Shaping a nanobody against a Lactobacillaceae thioesterase domain

A phenylalanine sits at the end of a strand, just before a proline leads into a loop, on one face of the target, a thioesterase domain-containing protein from Lactobacillaceae. The binder is a nanobody (VHH). All structures here are computed, so every effect on binding is a prediction rather than a measurement.

Target sequence: MNLLEELNIKIEHSTSQKTIISLKVSDVIKQPYGFVHGGINAVLAETAASIAANCVAPDGQIAIGASVNTNHLTPVSYGVLKAIAHPIHIGGSLQVWQVEIFQFPLHKLSSTSVVTTVFHAAPK

Starting nanobody: QLQLVESGGGLVQAGGSLRLSCTASGSFANAGWFRQGPGKEREFVAYIISDDGSTYYADSVKGRFTISRDNAKNTLYLQMNSLKSEDTAVYYCAAEFYPYSLELVWGKGTRVTVSS

A model of the two together, with the target as the first chain:
């Protein structure tokens, strides 16, 4: 079982121009004060960006994360986190993504990230 | 285009009950109810997740309000019990066209007035 399956991260839409994933808030992802751990924002951002990048990965290659820069704006304690990835740059070997994460049902912006992905040979 | 029409609002005495309905022109994903009281900003009331039926409520309505949906009729409901004067507001249905869409599709609202 991988991280996406364990956290029950769902892919709602996946194209290189717009990728949307969601995560239902559960106790396992919370820090001791009852808010979602800020690192979860980074996990979602990198995941959404990697899915978007894999839409344009050349045959035999996959996209993997090279860097994630995340700003945590509004703490979250319940509901659903929805991450939306859009391309900033799609190059032959390196791609850069803007990812915003919103809390539902309030539709509040929870974080914003810039993610760099690179192409890597796919596992056999 | 998805369109939403609320019904069931009206005048009710404190302690009473009302059931609001929201009929959609087609299928919708997650959905909920919001309200705007006199001189106040629109606030969250209740929400239901389409894939597992999970529900979320504002603290001010927990235990008194129940959200539900009938997918066969493309209809969302809000059962409001033990109404208080503070519940006086225009109630709006809102729905996601697809799961977790950024923008909600909004109804026009239905007015609920709770008299003392």
């Amino acid at each position: 079982m991988n991280l996406l399956e364990e956290l029950n991260i769902k892919i709602e839409h996946s194209t290189s121009q717009k990728t949307i994933i969601s995560l239902k808030v559960s106790d396992v992802i919370k820090q001791p004060y009852g808010f979602v751990h800020g690192g979860i924002n980074a996990v979602l951002a990198e995941t959404a960006a990697s899915i978007a990048a894999n839409c344009v990965a050349p045959d035999g290659q996959i996209a993997i994360g090279a860097s994630v820069n995340t700003n945590h704006l509004t703490p979250v304690s319940y509901g659903v986190l929805k991450a939306i990835a859009h391309p900033i740059h799609i190059g032959g070997s390196l791609q850069v993504w803007q990812v915003e994460i919103f809390q539902f049902p309030l539709h509040k912006l929870s974080s914003t990230s810039v993610v760099t992905t690179v192409f890597h040979a796919a596992p056999k | 285009q998805l369109q939403l029409v609320e019904s069931g609002g009206g005048l009710v005495q404190a302690g009473g009950s009302l059931r609001l309905s929201c009929t959609a022109s087609g299928s919708f994903a997650n959905a909920g109810w919001f309200r705007q009281g006199p001189g106040k900003e629109r606030e969250f009331v209740a929400y239901i997740i389409s894939d597992d039926g999970s529900t979320y409520y504002a603290d001010s309505v927990k235990g008194r309000f129940t959200i539900s949906r009938d997918n066969a009729k493309n209809t969302l409901y809000l059962q409001m019990n033990s109404l208080k004067s503070e519940d006086t507001a225009v109630y709006y249905c809102a729905a996601e066209f697809y799961p977790y869409s950024l923008e909600l599709v909004w109804g026009k609202g239905t007015r609920v007035t709770v008299s003392s």

Residues are numbered sequentially along each chain, without an antibody numbering scheme. Changes are always in the binder. Each variant is built on, and compared with, the best design so far, called the reference.

Q: The starting design has no reliable placement on the target, so its Glu96 has no known partner. Does E96M leave binding intact?

A: No, it impairs predicted binding, and the start remains the reference. Replacing the carboxylate with a flexible, nonpolar side chain leaves the placement unresolved, so contacts cannot explain the loss.

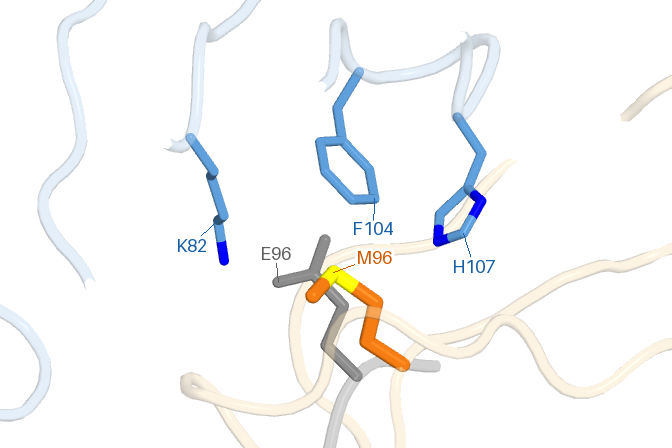
E96M is shown with the old side chain in gray, the new one in orange, and target Lys82, Phe104 and His107 in blue. These views use one predicted model apiece and draw its polar contacts as dashes; a bond that most other predictions lack is treated as absent in the text.

Q: D52T replaces binder Asp52, whose contacts are equally uncertain. Would this variant be preferred over the reference?

A: No, the reference is predicted to bind better. Threonine removes a negative charge and adds a branch near the backbone, but without a dependable complex the cause stays unknown.

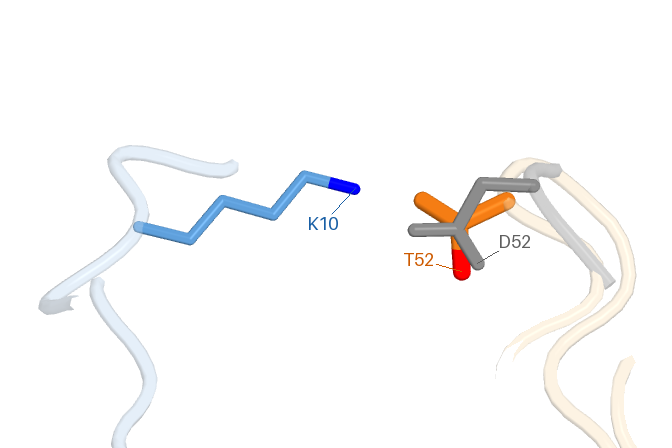
D52T appears near target Lys10, with the old binder laid onto the new pose.

Q: Y47K/Y100F/S101T alters three binder residues with no established contacts. Does it represent an improvement?

A: No, a predicted regression. The nanobody still finds no convincing position, and the effects of the added charge, lost hydroxyl and extra methyl group cannot be separated.

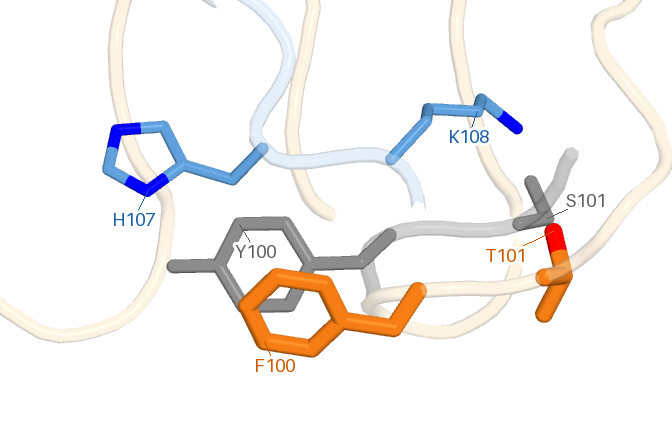
Y100F/S101T is shown with target His107 and Lys108, the old binder superimposed on the new pose.

Q: D51T/E96R/S101Y replaces two acids and a serine, none with an identifiable target partner. Does it raise binding?

A: It doesn't; it lowers computed binding. The binder becomes more positive and gains an aromatic ring, yet its placement stays uncertain, and no single change can be blamed.

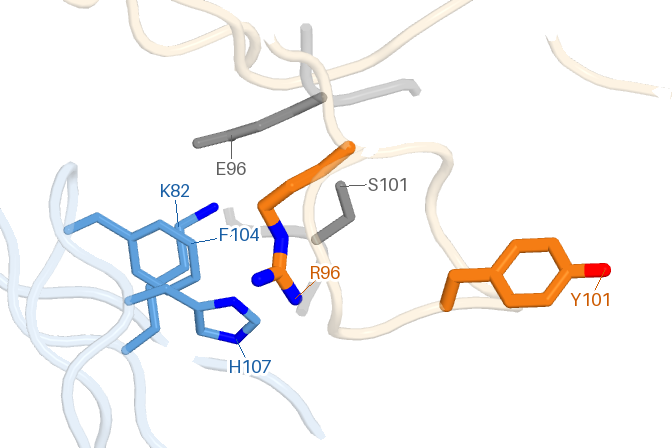
E96R/S101Y is drawn with target Lys82, Phe104 and His107.

Q: F97D puts a small acid in place of binder Phe97, which also has no assignable contacts. Does it leave binding intact?

A: Yes, and it greatly improves predicted binding, making this variant the reference. The nanobody now has a defined position, although Asp97 itself makes no lasting contact with the target. The benefit may be indirect, perhaps through a loop shape that presents neighboring residues better.

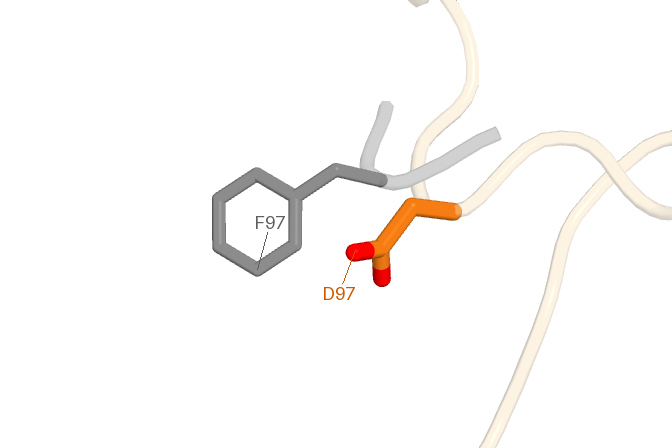
F97D is seen close up, with no target residue near enough to draw.

Q: L102T replaces binder Leu102, which rests against target Lys82 and Ile84 and has a backbone hydrogen bond to target His107. Would this variant be preferred?

A: No, the reference binds better in the model. Thr102 keeps those contacts and adds target Ile20, while binder Leu104 meets target Phe104. A smaller, more polar side chain may cover this greasy patch less well, but the contacts alone do not explain the decline.

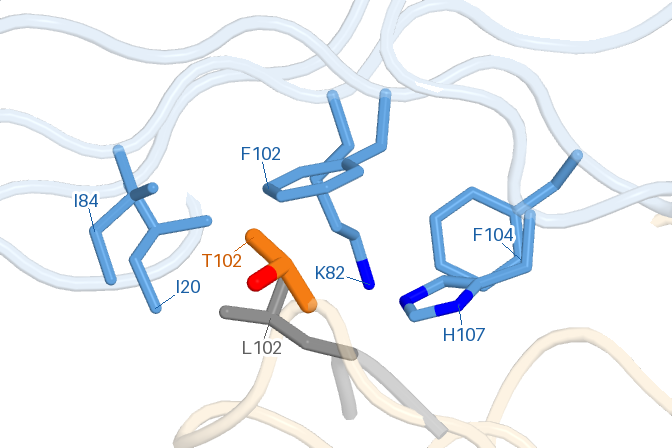
L102T is shown among target Ile20, Lys82, Ile84, Phe102, Phe104 and His107.

Q: E96L removes binder Glu96, which now forms a salt bridge with target Lys82 and lies against target Phe104. Is it an improvement?

A: No, a computed regression, and the defined placement disappears. Leucine could in principle lie against an aromatic ring, but it cannot pair with lysine's positive charge, which suggests that the carboxylate matters.

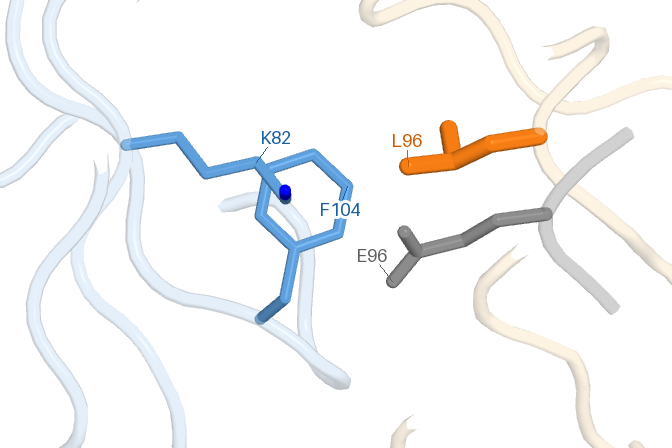
E96L appears beside target Lys82 and Phe104.

Q: N30S shortens binder Asn30, which only grazes target Lys82. Does it raise binding?

A: It doesn't; predicted binding is about flat, so Asn30 stays. Serine has no persistent target contact, and the asparagine's marginal one probably contributes little.

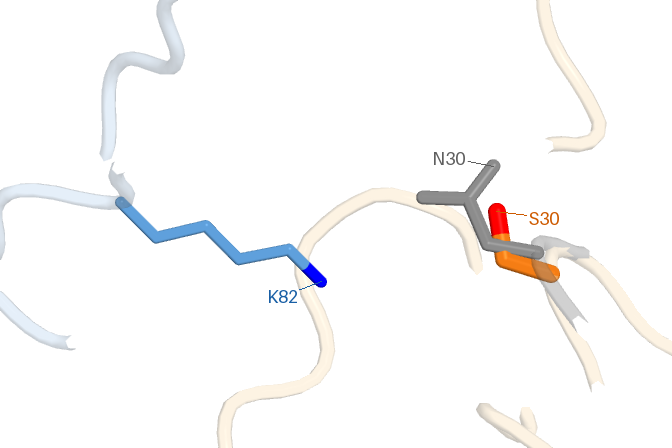
N30S is drawn with target Lys82.

Q: E96R reverses the charge of binder Glu96, the partner of target Lys82 and Phe104. Does it leave binding intact?

A: No, it severely impairs predicted binding, and the complex is no longer reliably defined. Arginine would put a positive charge beside the lysine. Turning attraction into repulsion plausibly explains why it fares worse than neutral leucine.

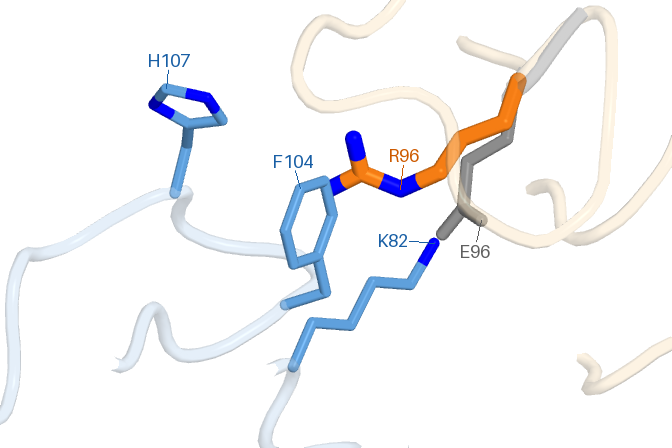
E96R is laid onto the earlier design's pose, beside target Lys82, Phe104 and His107.

Q: I49Y/S54G/S101E alters binder Ile49, which touches target Val80; Ser54, which leans on and hydrogen-bonds to target Lys24; and Ser101, which has a backbone hydrogen bond to target Lys82. Would this variant be preferred?

A: No, the reference is expected to bind better. Tyr49 still meets Val80, but Gly54 and Glu101 make no stable contacts. Binder Tyr100 gains a hydrogen bond to the backbone of target Glu12, and binder Leu102 and Leu104 reach target Phe104 and His107, respectively. The lost hydrogen bonds may outweigh these gains, though no change is isolated.

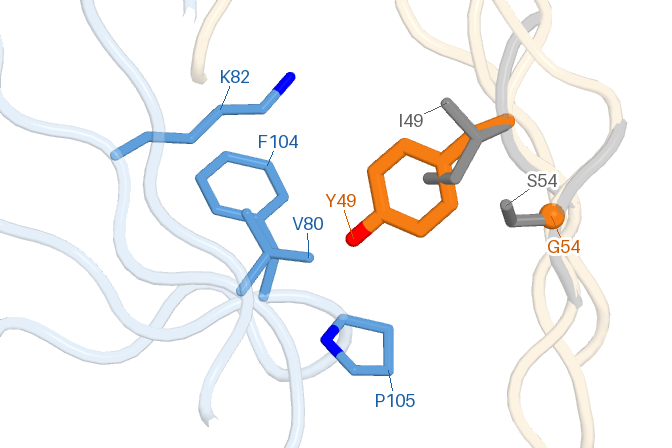
I49Y/S54G appears with target Val80, Lys82, Phe104 and Pro105, the old binder laid onto the new pose.

Q: E103S trims binder Glu103, which just brushes target Phe104 and His107. Does it represent an improvement?

A: No, a large predicted regression, with no trustworthy placement left. Such faint contacts do not account for so large a loss; an effect on loop shape is one possibility.

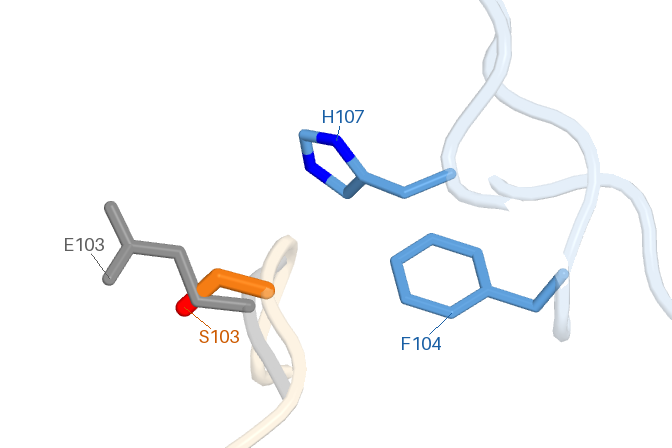
E103S is shown near target Phe104 and His107.

Q: Y100Q/L102H/E103I replaces binder Tyr100, which lies against target Glu12, His13 and Ile20; Leu102, which engages target Lys82, Ile84 and His107; and the lightly touching Glu103. Does it raise binding?

A: It doesn't; computed binding is roughly unchanged, and the reference stays. Gln100 skims target Lys18, His102 keeps only target Ile84, and Ile103 has no regular partner, while binder Leu104 gains target Phe104. These thinner contacts do not explain the tie. It does suggest that position 103 can do without a negative charge, at least in this combination.

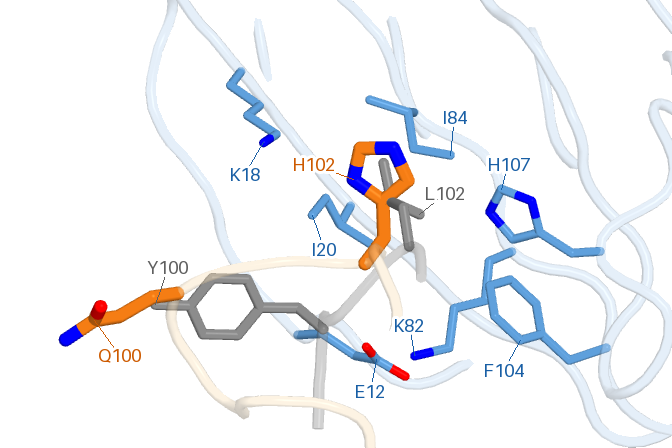
Y100Q/L102H is drawn with target residues including Glu12, Lys18, Ile20, Lys82 and Ile84.

Q: L104Y replaces binder Leu104, which scarcely reaches target Pro105. Does it leave binding intact?

A: Yes, and predicted binding improves greatly, so L104Y joins F97D in the reference. Tyr104 lies against target Phe104 and Pro105 and hydrogen-bonds to the proline's backbone. Binder Tyr47, Ile49 and Tyr98 gain contacts with target Phe104, Lys24 and Glu12, respectively, while binder Ser101 loses its bond to target Lys82. Tyrosine probably suits this spot because it offers a broad ring to two cyclic side chains and a hydroxyl that can bond to exposed backbone.

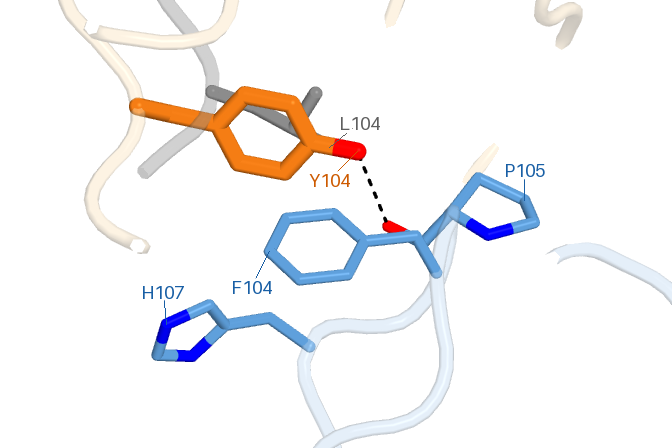
L104Y appears with target Phe104, Pro105 and His107.

Q: Y47V shrinks binder Tyr47, which sits against target Phe104 and Pro105. Would this variant be preferred?

A: No, the reference is predicted to bind far better. Val47 touches both residues, but the interface rearranges. Binder Asn30 and Ile49 reach target Phe104, and binder Glu96 hydrogen-bonds to target His107. Meanwhile, binder Ile49, Tyr98 and Tyr100 lose their links to target Lys24, Glu12 and Lys18, respectively. The short valine may make the nanobody shift toward the phenylalanine at the expense of contacts farther away.

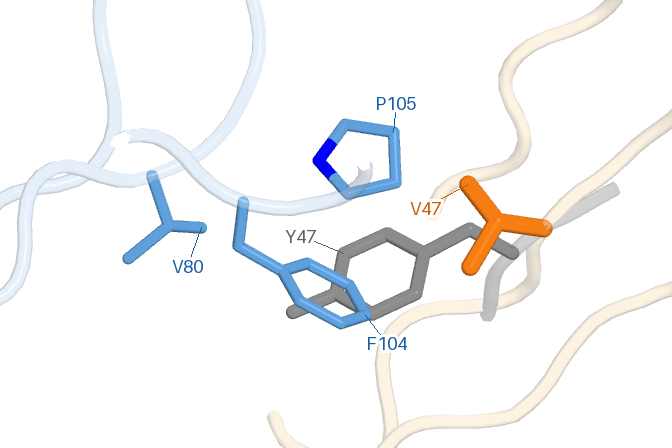
Y47V is shown beside target Val80, Phe104 and Pro105.

Q: P99E replaces binder Pro99, which has only glancing contact with target Glu12, His13 and Ile20. Is it an improvement?

A: No; modeled binding is neither clearly better nor worse, and the change is not kept. Glu99 finds no steady partner, binder Tyr98 leaves target Glu12, and binder Leu102 leaves target Phe104. Proline's rigid ring seems dispensable here.

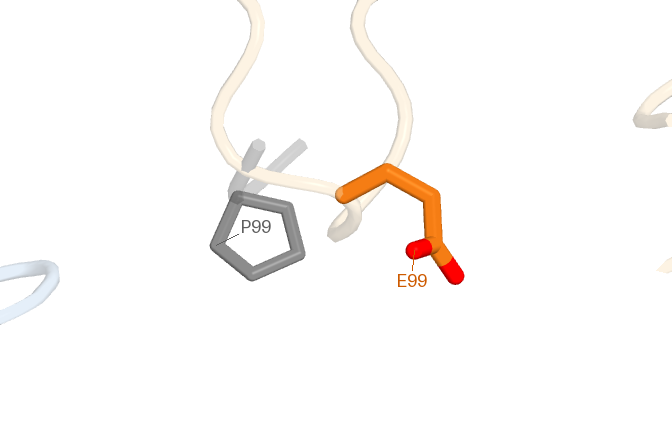
P99E is shown with the old binder laid onto the new pose and no target residue within drawing range.

Q: I49L/P99G/L102I alters binder Ile49, which meets target Lys24 and Val80; the loosely engaged Pro99; and Leu102, which now nestles among target Ile20, Lys82, Ile84, Phe102 and Phe104, with a backbone bond to target His107. Does it raise binding?

A: It does in the prediction, and all three changes enter the reference. Leu49 keeps both partners, and Ile102 keeps all but target Phe102. Gly99 takes over from binder Tyr100 a backbone hydrogen bond to target Lys18. Binder Tyr98 gains contact with target Ile20 and a hydrogen bond to target Lys82, against which binder Glu96 now also rests. Glycine's flexibility may let the loop settle while the other two positions stay hydrophobic, but the credit belongs to the set.

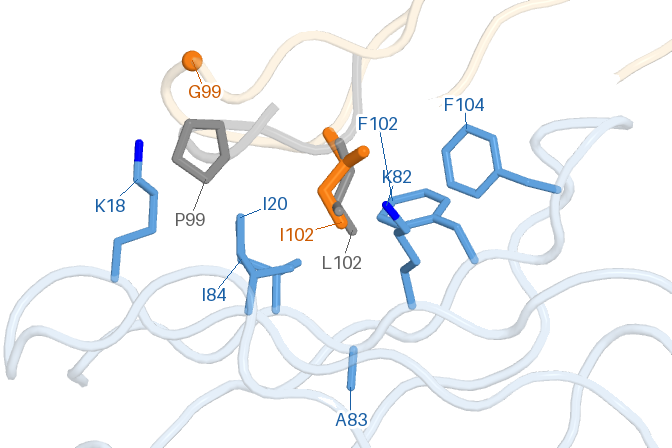
P99G/L102I is drawn with target residues including Lys18, Ile20, Lys82, Ile84 and Phe104.

Q: Y47M puts a flexible chain in place of binder Tyr47, still resting on target Phe104 and Pro105. Does it leave binding intact?

A: No, it impairs predicted binding, so Tyr47 stays. Met47 retains only Pro105. Binder Tyr100 gains target His13 and a backbone bond to Lys18, and binder Ile102 reaches target Phe102. However, binder Glu96 loses its close packing with target Lys82, and binder Tyr98 leaves target Glu12 and Ile20. Together with the valine result, this suggests that position 47 needs an aromatic ring's breadth as well as hydrophobicity.

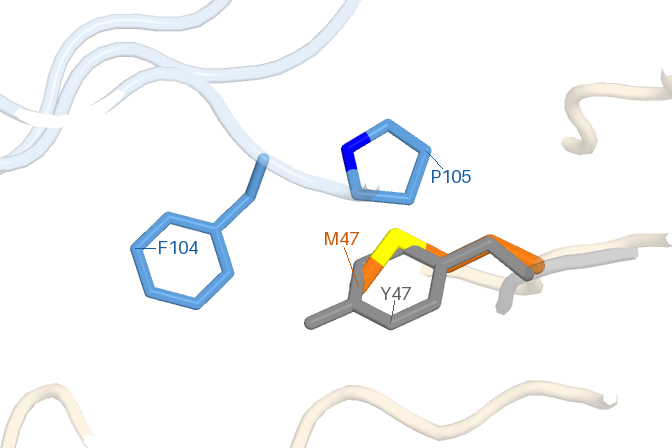
Y47M appears next to target Phe104 and Pro105.

The best design overall carries I49L/F97D/P99G/L102I/L104Y. It is predicted to bind far better than the start, with a confidently modeled interface.

Final nanobody: QLQLVESGGGLVQAGGSLRLSCTASGSFANAGWFRQGPGKEREFVAYILSDDGSTYYADSVKGRFTISRDNAKNTLYLQMNSLKSEDTAVYYCAAEDYGYSIEYVWGKGTRVTVSS

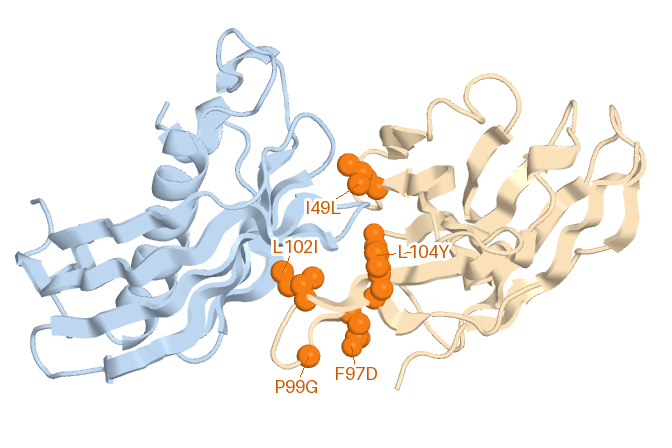
The whole final complex is shown with the target in pale blue, the binder in pale orange, and side chains that differ from the start as orange spheres.

The predictions favor a binder that surrounds target Phe104 and Pro105 with aromatic rings. Binder Tyr47 and Tyr104 touch both, Tyr104 adds a hydrogen bond to the target backbone, and binder Phe44, never varied, covers target Pro105 and Leu106. They also favor glutamate at binder position 96 to pair with target Lys82, and leucine or isoleucine at 102 over target Ile20 and Ile84.

Around this core, the models prefer aspartate to phenylalanine at binder position 97. As part of a combined change, they favor glycine at 99, bonding to target Lys18, and leucine at 49, against target Lys24 and Val80. Target Lys24 also takes a salt bridge from binder Asp52 and a hydrogen bond from binder Ser54. Binder tyrosines extend the interface: Tyr56 meets target Tyr78 and Gly79, Tyr98 spans target Glu12, Lys18, Ile20 and Lys82, and Tyr100 meets target His86.

The predictions argue against nonpolar or positive replacements at binder position 96, valine or methionine at 47, threonine at 102 and serine at 103. Positions 97 and 103 deserve particular care, since a residue that hardly meets the target can still have a large effect on predicted binding.